# Antibody variants against a DUF465 protein

The target is a DUF465 domain-containing protein from Bacillota. Its site consists of two helical stretches and the short loop joining them.

Target sequence: MDNQLYNQIKAVHEQYIKEQNRLEDEIDRLRREIVCLDNEDEIEALNKLVRIDDIKRKMVVEFIHSLDKIVEQ

Starting antibody Fv: VH: QVQLQQSGPRLVRPSQTLSLTCAISGDSVSNGEYLWSWIRQSPSRGLEWLGRTAYFSTWVNEYAVSVKSRITVNPDTSRNQFTLQLNSVTPEDTALYYCARSNIETAPSAFDYWGQGTLVTVSS VL: QSALTQPASVSGSPGQSITISCTGTSSDLGEKSVVTWYQQHPDKAPKVLLYYVSKRPSGVSSRFSGSKSGNTASLTISGLQAEDQADYHCSSVASSNLLVFGGGTKLTVL

Modelled complex:
Amino acid sequence: MDNQLYNQIKAVHEQYIKEQNRLEDEIDRLRREIVCLDNEDEIEALNKLVRIDDIKRKMVVEFIHSLDKIVEQ
Amino acid sequence: QVQLQQSGPRLVRPSQTLSLTCAISGDSVSNGEYLWSWIRQSPSRGLEWLGRTAYFSTWVNEYAVSVKSRITVNPDTSRNQFTLQLNSVTPEDTALYYCARSNIETAPSAFDYWGQGTLVTVSS
Amino acid sequence: QSALTQPASVSGSPGQSITISCTGTSSDLGEKSVVTWYQQHPDKAPKVLLYYVSKRPSGVSSRFSGSKSGNTASLTISGLQAEDQADYHCSSVASSNLLVFGGGTKLTVL
């Protein structure tokens, strides 16, 4: 009972950690592209994608923190 | 409030290495939003961008072609600073040296915070 | 010497408008190039006035405006004031992805 629920929570927690890592890698990849660009339109287009990914990353971090609190109880 | 505080020797002999340090307060040198650059200024050459470092999962450096064979920019996360090394200096490297920051989200090529400047003289 | 050409000096009287030019080759300052303008008072570091040709950072007066046509960027200062007496620098990202500067312009307020 408690062990089965605990293992399900740990599996979801692991999925969110993978998603956090994916978003961080994507942000870093986009920033590497931005610093090679010389015009505003291309830079702003990629910076919009970074802002979207950063919002998603912050939400994922909050979900991970909530799961951490549940597991520590 | 971000501040950039420079330090280093003001007199360097020809053929030696010029080394300057830029200490950062108010943000982290490893924050991937920012580029950390060295820029110098002389009466004959005006402003000249030398190079930069940034953290994108690993440290990524870019150097101006004119100094690429002699320059290294090194970040130090434990001291929250970055250094300039310019090897084999000549009197033509005499200049006022600045460290500066740019924000990738605002404009990667616009420097919004600058150090106080260090006048380095290369002379025997 | 400098990749971008600026006039060495310009002057104007209080209340007038002045324009400082910044010209490069098509590879150094092209149609799509970003342009940054800096103001530098004596013994101080440069300060951003405009980025992306014409955008003002927070705290920069609307008296400063910028434009670009062909291979020339322009900084216009309207309502000239004594405190505007300074050096002005332009920069761009060249098509080789290198940051280049102009030689600087000394503005004298008469």

The structures and effects on binding described here are a model's presumably plausible predictions, and none has been measured. HC and LC mark the antibody's heavy and light chains, and residues without either label belong to the target. Numbering runs sequentially along each chain.

In the starting model, HC covers D28, R31, R32, I34 and V35 on one helix and I43, N47 and R51 on the other. LC meets the turn from C36 to E40. Each variant is compared with the parent sequence, the best design so far, and its mutations are kept only if it ranks higher.

## 1. HC P108->G / LC Y52->W

HC P108 rests against I43, and LC Y52 against E40. The variant ranks lower. The antibody shifts to another pose, with the tryptophan on K48 and R51 and the glycine making no lasting contact. Either a looser CDR-H3 or the larger ring could be responsible.

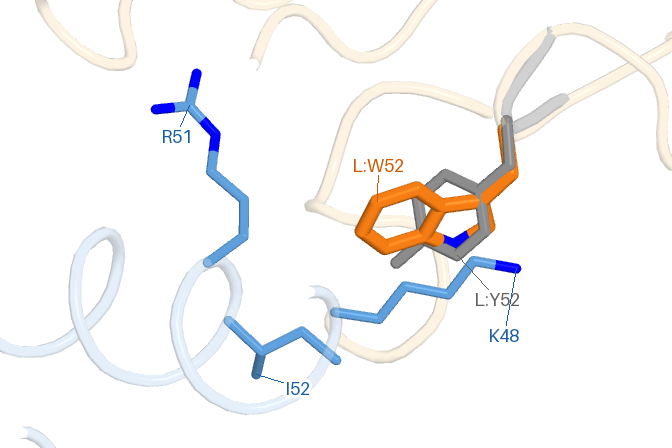
LC Y52->W with target K48, R51 and I52, the old binder overlaid on the new pose (old side chain gray, new orange, target residues blue). Dashes in these pictures mark polar contacts in a single prediction; the discussion ignores those that don't recur across predictions.

## 2. HC A54->I

HC A54, in CDR-H2, has no consistent contact with the target. Isoleucine here is predicted to impair binding severely, and no reliable pose emerges. Lost contacts cannot explain this, but the position may lack room for a branched side chain.

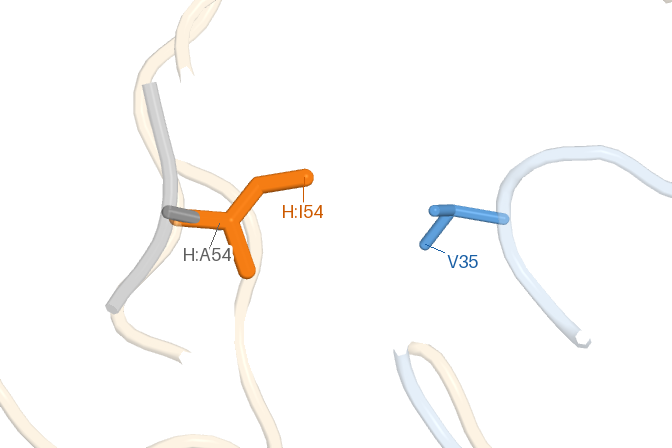
HC A54->I with target V35.

## 3. HC G32->V

In CDR-H1, the backbone of HC G32 hydrogen-bonds to R31. The mutation is predicted to be deleterious. Valine touches R31 without that bond, while HC F56 loses D28 and HC E105 loses its bond to N47 and its packing on R51. Glycine may let the loop sit closer.

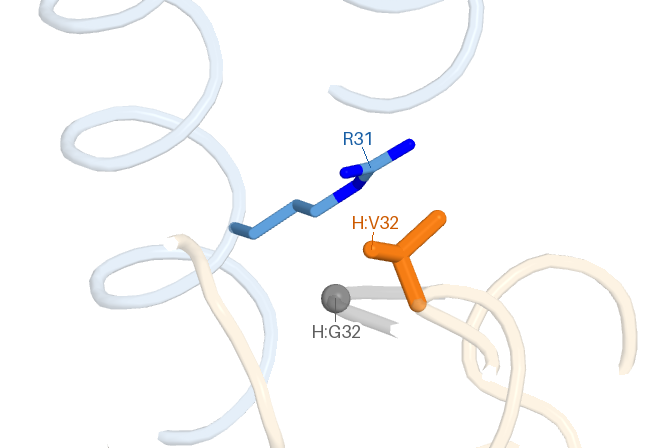
HC G32->V with target R31.

## 4. HC R52->N

HC R52 reaches from CDR-H2 to hydrogen-bond with the V35 backbone. This variant ranks far lower and cannot be placed with confidence. Asparagine is probably too short to make that bond or to fill the space arginine occupies among the loops.

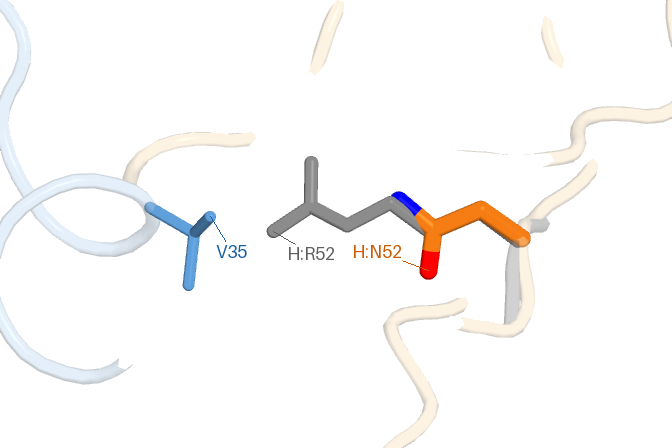
HC R52->N with target V35, the variant overlaid on the earlier pose.

## 5. HC F56->D / HC I104->P / HC P108->M / LC V93->L

HC F56 lies across D28, R31, R32 and V35, and HC I104 across R31, I34 and V35. HC P108 touches I43, and LC V93 touches D38. Together the mutations are predicted to destabilize the complex. In a changed pose, the aspartate pairs with R51, the proline also meets R51, and the leucine moves to R31. Losing the hydrophobic cover over V35 is a plausible cause, though no mutation is isolated.

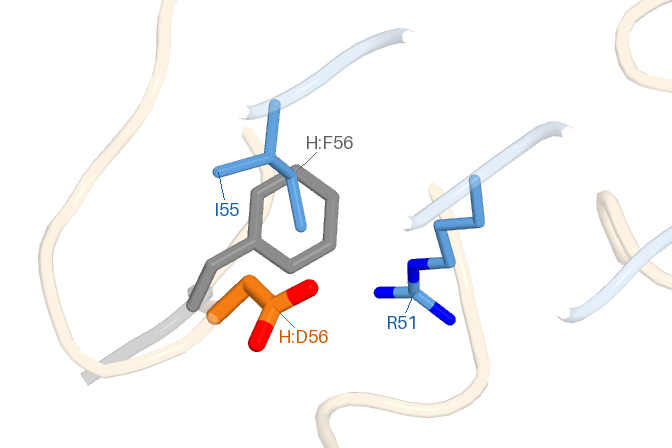
HC F56->D with target R51 and I55, the old binder overlaid on the new pose.

## 6. HC G32->Q / HC F56->K / HC T58->Q / HC E105->H

HC G32 bonds to R31, HC F56 covers the first helix, HC T58 grazes R32, and HC E105 forms a salt bridge with R51. The set is predicted to be strongly deleterious, leaving no dependable pose. Placing lysine beside two arginines while removing the acid that faces R51 probably suits this basic surface poorly.

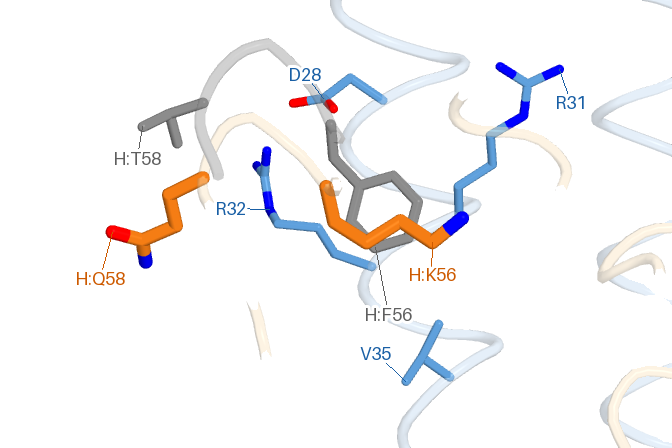
HC F56->K / HC T58->Q with target D28, R31, R32 and V35.

## 7. HC P108->Y / LC N97->V

HC P108 contacts I43, while LC N97, in CDR-L3, sits against C36. The pair is predicted to impair binding. The antibody relocates along the target, putting tyrosine on I55 and M59 and valine on K58, M59 and E62. One or both may fit the original site badly.

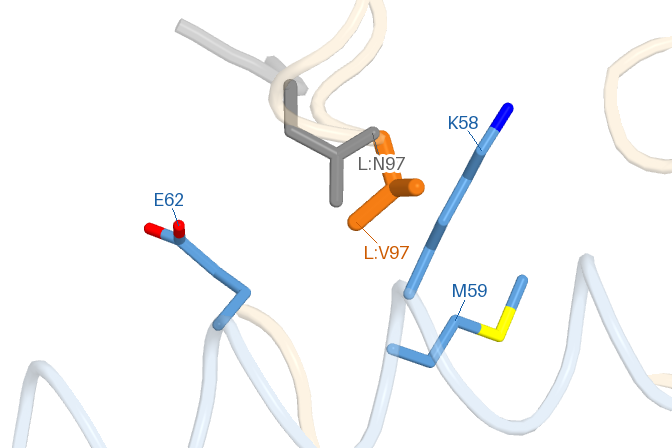
LC N97->V with target K58, M59 and E62, the old binder overlaid on the new pose.

## 8. LC N97->L

Here LC N97, the neighbor of C36, changes alone. The variant ranks far lower, and its pose is uncertain. Leucine is close to asparagine in size, which suggests that the polar amide matters at this helix end, where backbone groups are exposed.

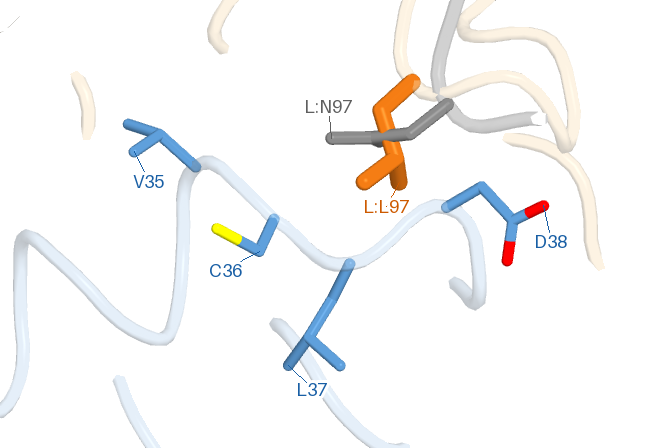
LC N97->L with target V35, C36, L37 and D38.

## 9. HC S57->G

HC S57, in CDR-H2, hydrogen-bonds to D28 through both backbone and side chain. Glycine is predicted to improve binding and enters the parent sequence. The backbone bond survives and HC V60 now reaches R32, although HC E105 loses its bond to N47. Extra backbone freedom may help the loop settle against the helix.

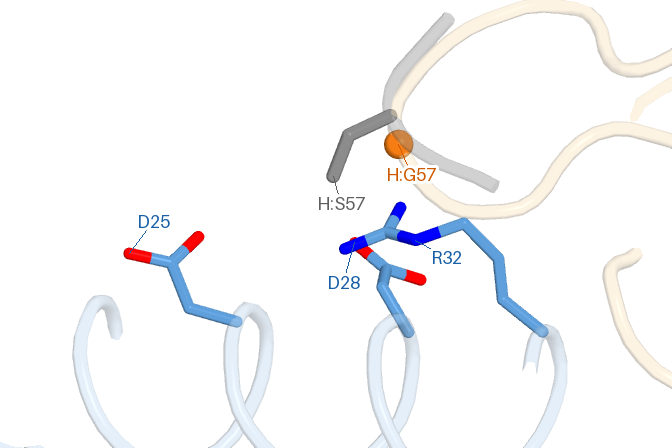
HC S57->G with target D25, D28 and R32.

## 10. HC V60->E / LC D28->T

HC V60 leans on R32, whereas LC D28, in CDR-L1, has no persistent target contact. The pair is predicted to stabilize the complex, and both are kept. Glutamate preserves the packing and adds a salt bridge to R32, the likelier source of the gain, since the threonine stays off the target. HC E105 regains its N47 bond, and HC R52 loses its bond to V35.

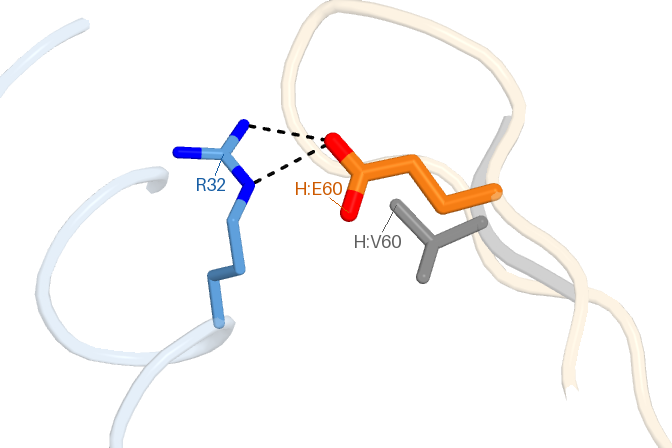
HC V60->E with target R32.

## 11. HC G57->S / HC E60->V / LC A94->Y / LC S95->G

HC G57 bonds to D28 and HC E60 pairs with R32, while LC A94 and LC S95 only brush D38. The result ranks far lower. The R32 salt bridge disappears and LC N97 leaves C36, though the new glycine bonds to D38. Undoing the two CDR-H2 changes probably contributes, but the LC mutations may too.

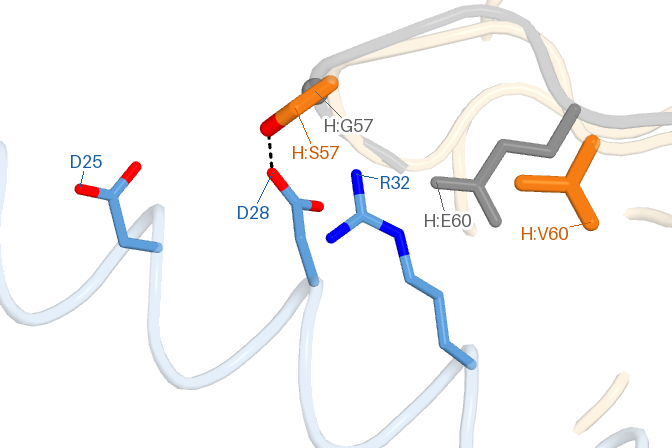
HC G57->S / HC E60->V with target D25, D28 and R32.

## 12. HC L35->I / LC S33->T

HC L35, in CDR-H1, contacts V35, and LC S33, in CDR-L1, skims D38. These mutations are predicted to be deleterious. Both new residues touch what the old ones did, so the contacts offer no explanation.

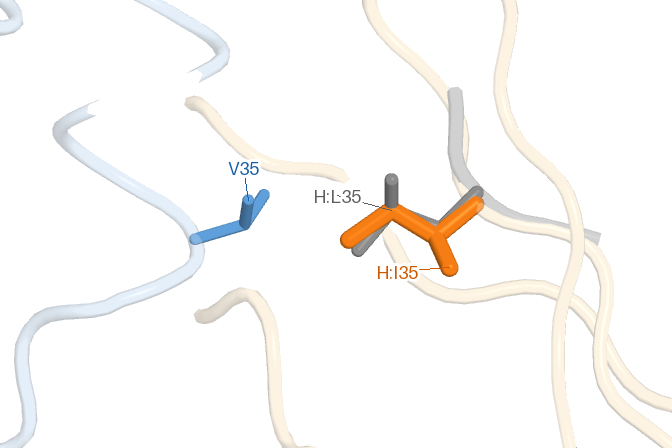
HC L35->I with target V35.

## 13. LC Y52->N

The ring of LC Y52, in CDR-L2, lies against E40. Asparagine is predicted to destabilize the complex. It hardly reaches E40, HC P108 loses I43, and LC V34 loses its D38 bond and N39 contact. New links from LC K32 to E40 and D41 apparently do not compensate. The ring may help seat the neighboring loops.

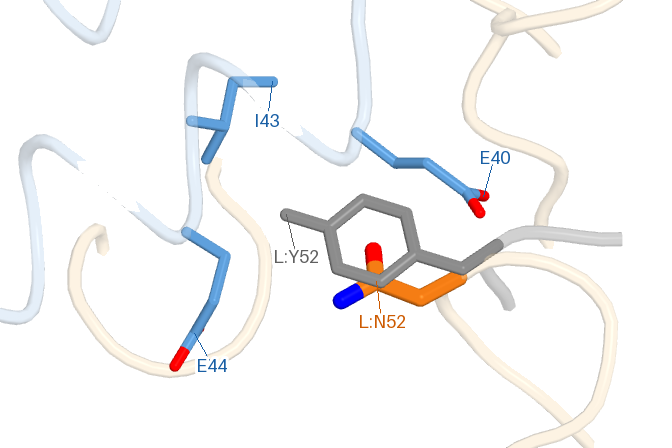
LC Y52->N with target E40, I43 and E44.

## 14. HC E60->V / HC I104->L

HC E60 pairs with R32, and HC I104 covers R31, I34 and V35 while its backbone bonds to N47. The variant ranks lower. Leucine reproduces the isoleucine's contacts, but valine cannot form the salt bridge. The missing charge is the likelier cause, although leucine's shape could also matter.

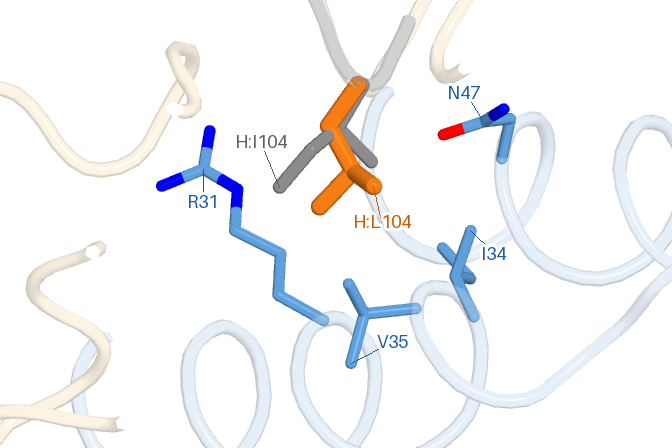
HC I104->L with target R31, I34, V35 and N47.

## 15. HC L35->I / HC S109->H / LC S33->T / LC A94->D

HC L35 contacts V35, HC S109 in CDR-H3 has no regular target partner, and LC S33 and LC A94 lie at the edge of D38. The combination is predicted to be beneficial and becomes the parent sequence.

Histidine hydrogen-bonds to the L37 backbone, and threonine to the backbones of D38 and E40. Isoleucine stays on V35, and the aspartate makes no stable contact. LC K32 gains a salt bridge to D38, while HC G32 loses its R31 bond. Since the isoleucine and threonine ranked lower as a pair in variant 12, the histidine, the aspartate or both appear to tip the balance, perhaps by reseating the target loop.

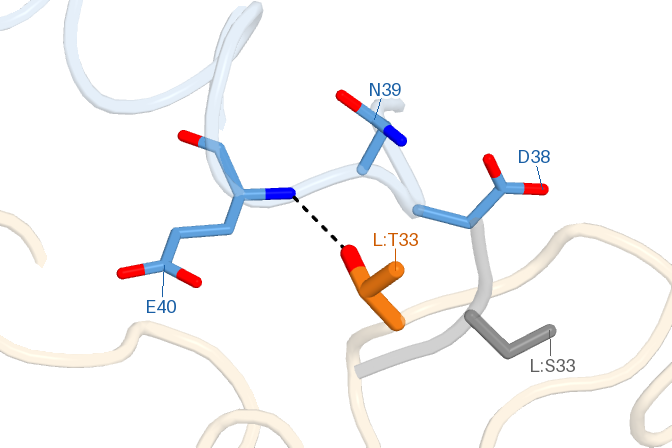
LC S33->T with target D38, N39 and E40.

## 16. HC F56->V / LC T33->E

HC F56 spans D28, R31, R32 and V35, and LC T33 bonds to the backbones of D38 and E40. The pair is predicted to impair binding greatly. Valine retains R31 and R32 but misses D28 and V35, and glutamate loses the threonine's bonds. The HC E60 salt bridge also goes. Reduced helix coverage and repulsion from the acidic turn may both contribute.

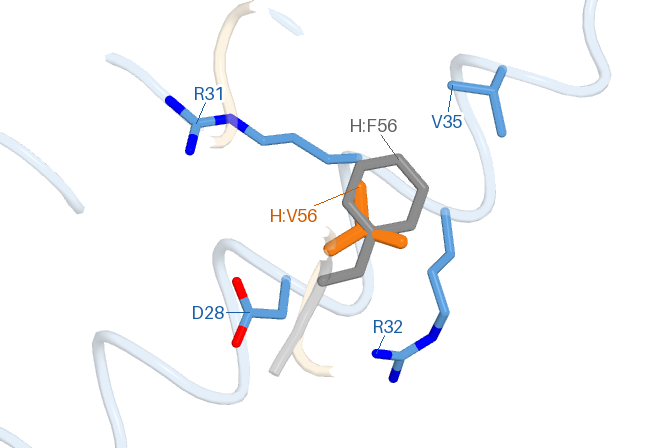
HC F56->V with target D28, R31, R32 and V35.

## 17. HC G32->Y / HC G57->K / LC V34->H / LC N97->I

HC G32 lightly touches R31, HC G57 bonds to D28, LC V34 to the D38 backbone, and LC N97 to the C36 backbone. This variant ranks far lower and yields no trustworthy pose. Crowding at the glycine positions and loss of the amide would fit earlier results, but the effects cannot be separated.

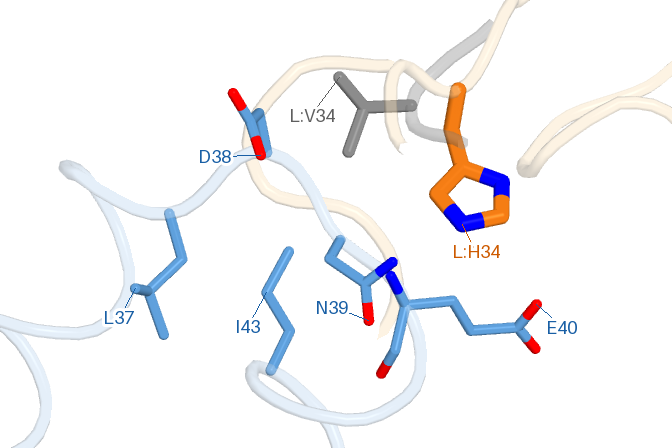
LC V34->H with target L37, D38, N39, E40 and I43, the variant overlaid on the earlier pose.

## The resulting design and what the predictions favor

Variant 15 is the best overall, ranking far higher than the start with a confidently modelled interface. It carries HC L35->I / HC S57->G / HC V60->E / HC S109->H / LC D28->T / LC S33->T / LC A94->D.

Final sequence: VH: QVQLQQSGPRLVRPSQTLSLTCAISGDSVSNGEYIWSWIRQSPSRGLEWLGRTAYFGTWENEYAVSVKSRITVNPDTSRNQFTLQLNSVTPEDTALYYCARSNIETAPHAFDYWGQGTLVTVSS VL: QSALTQPASVSGSPGQSITISCTGTSSTLGEKTVVTWYQQHPDKAPKVLLYYVSKRPSGVSSRFSGSKSGNTASLTISGLQAEDQADYHCSSVDSSNLLVFGGGTKLTVL

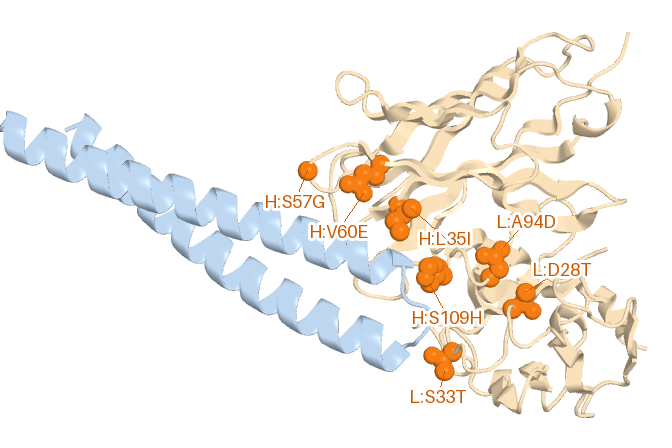
The whole final complex, with the target pale blue, the binder pale orange and side chains that differ from the start as orange spheres.

On the helices, the predictions favor hydrophobic cover around V35, supplied by aromatic HC F56 and aliphatic HC I35 and HC I104. Acids flank this patch, with HC E60 facing R32 and HC E105 facing R51, and glycine suits HC 57 beside D28.

At the turn, they favor hydrogen bonds to the target backbone from HC H109, LC T33, LC V34 and LC N97. LC K32 and LC K55 complement D38 and E40, while HC P108 and LC Y52 rest on I43. Several of these roles are inferred only from contacts or combined mutations.

Single mutations argue against added bulk at HC G32 or HC A54, a shorter side chain at HC R52 or LC Y52, and a hydrophobic replacement for LC N97. Combined mutations suggest also avoiding small or charged residues at HC 56, loss of the acid at HC 60, and an acid at LC 33.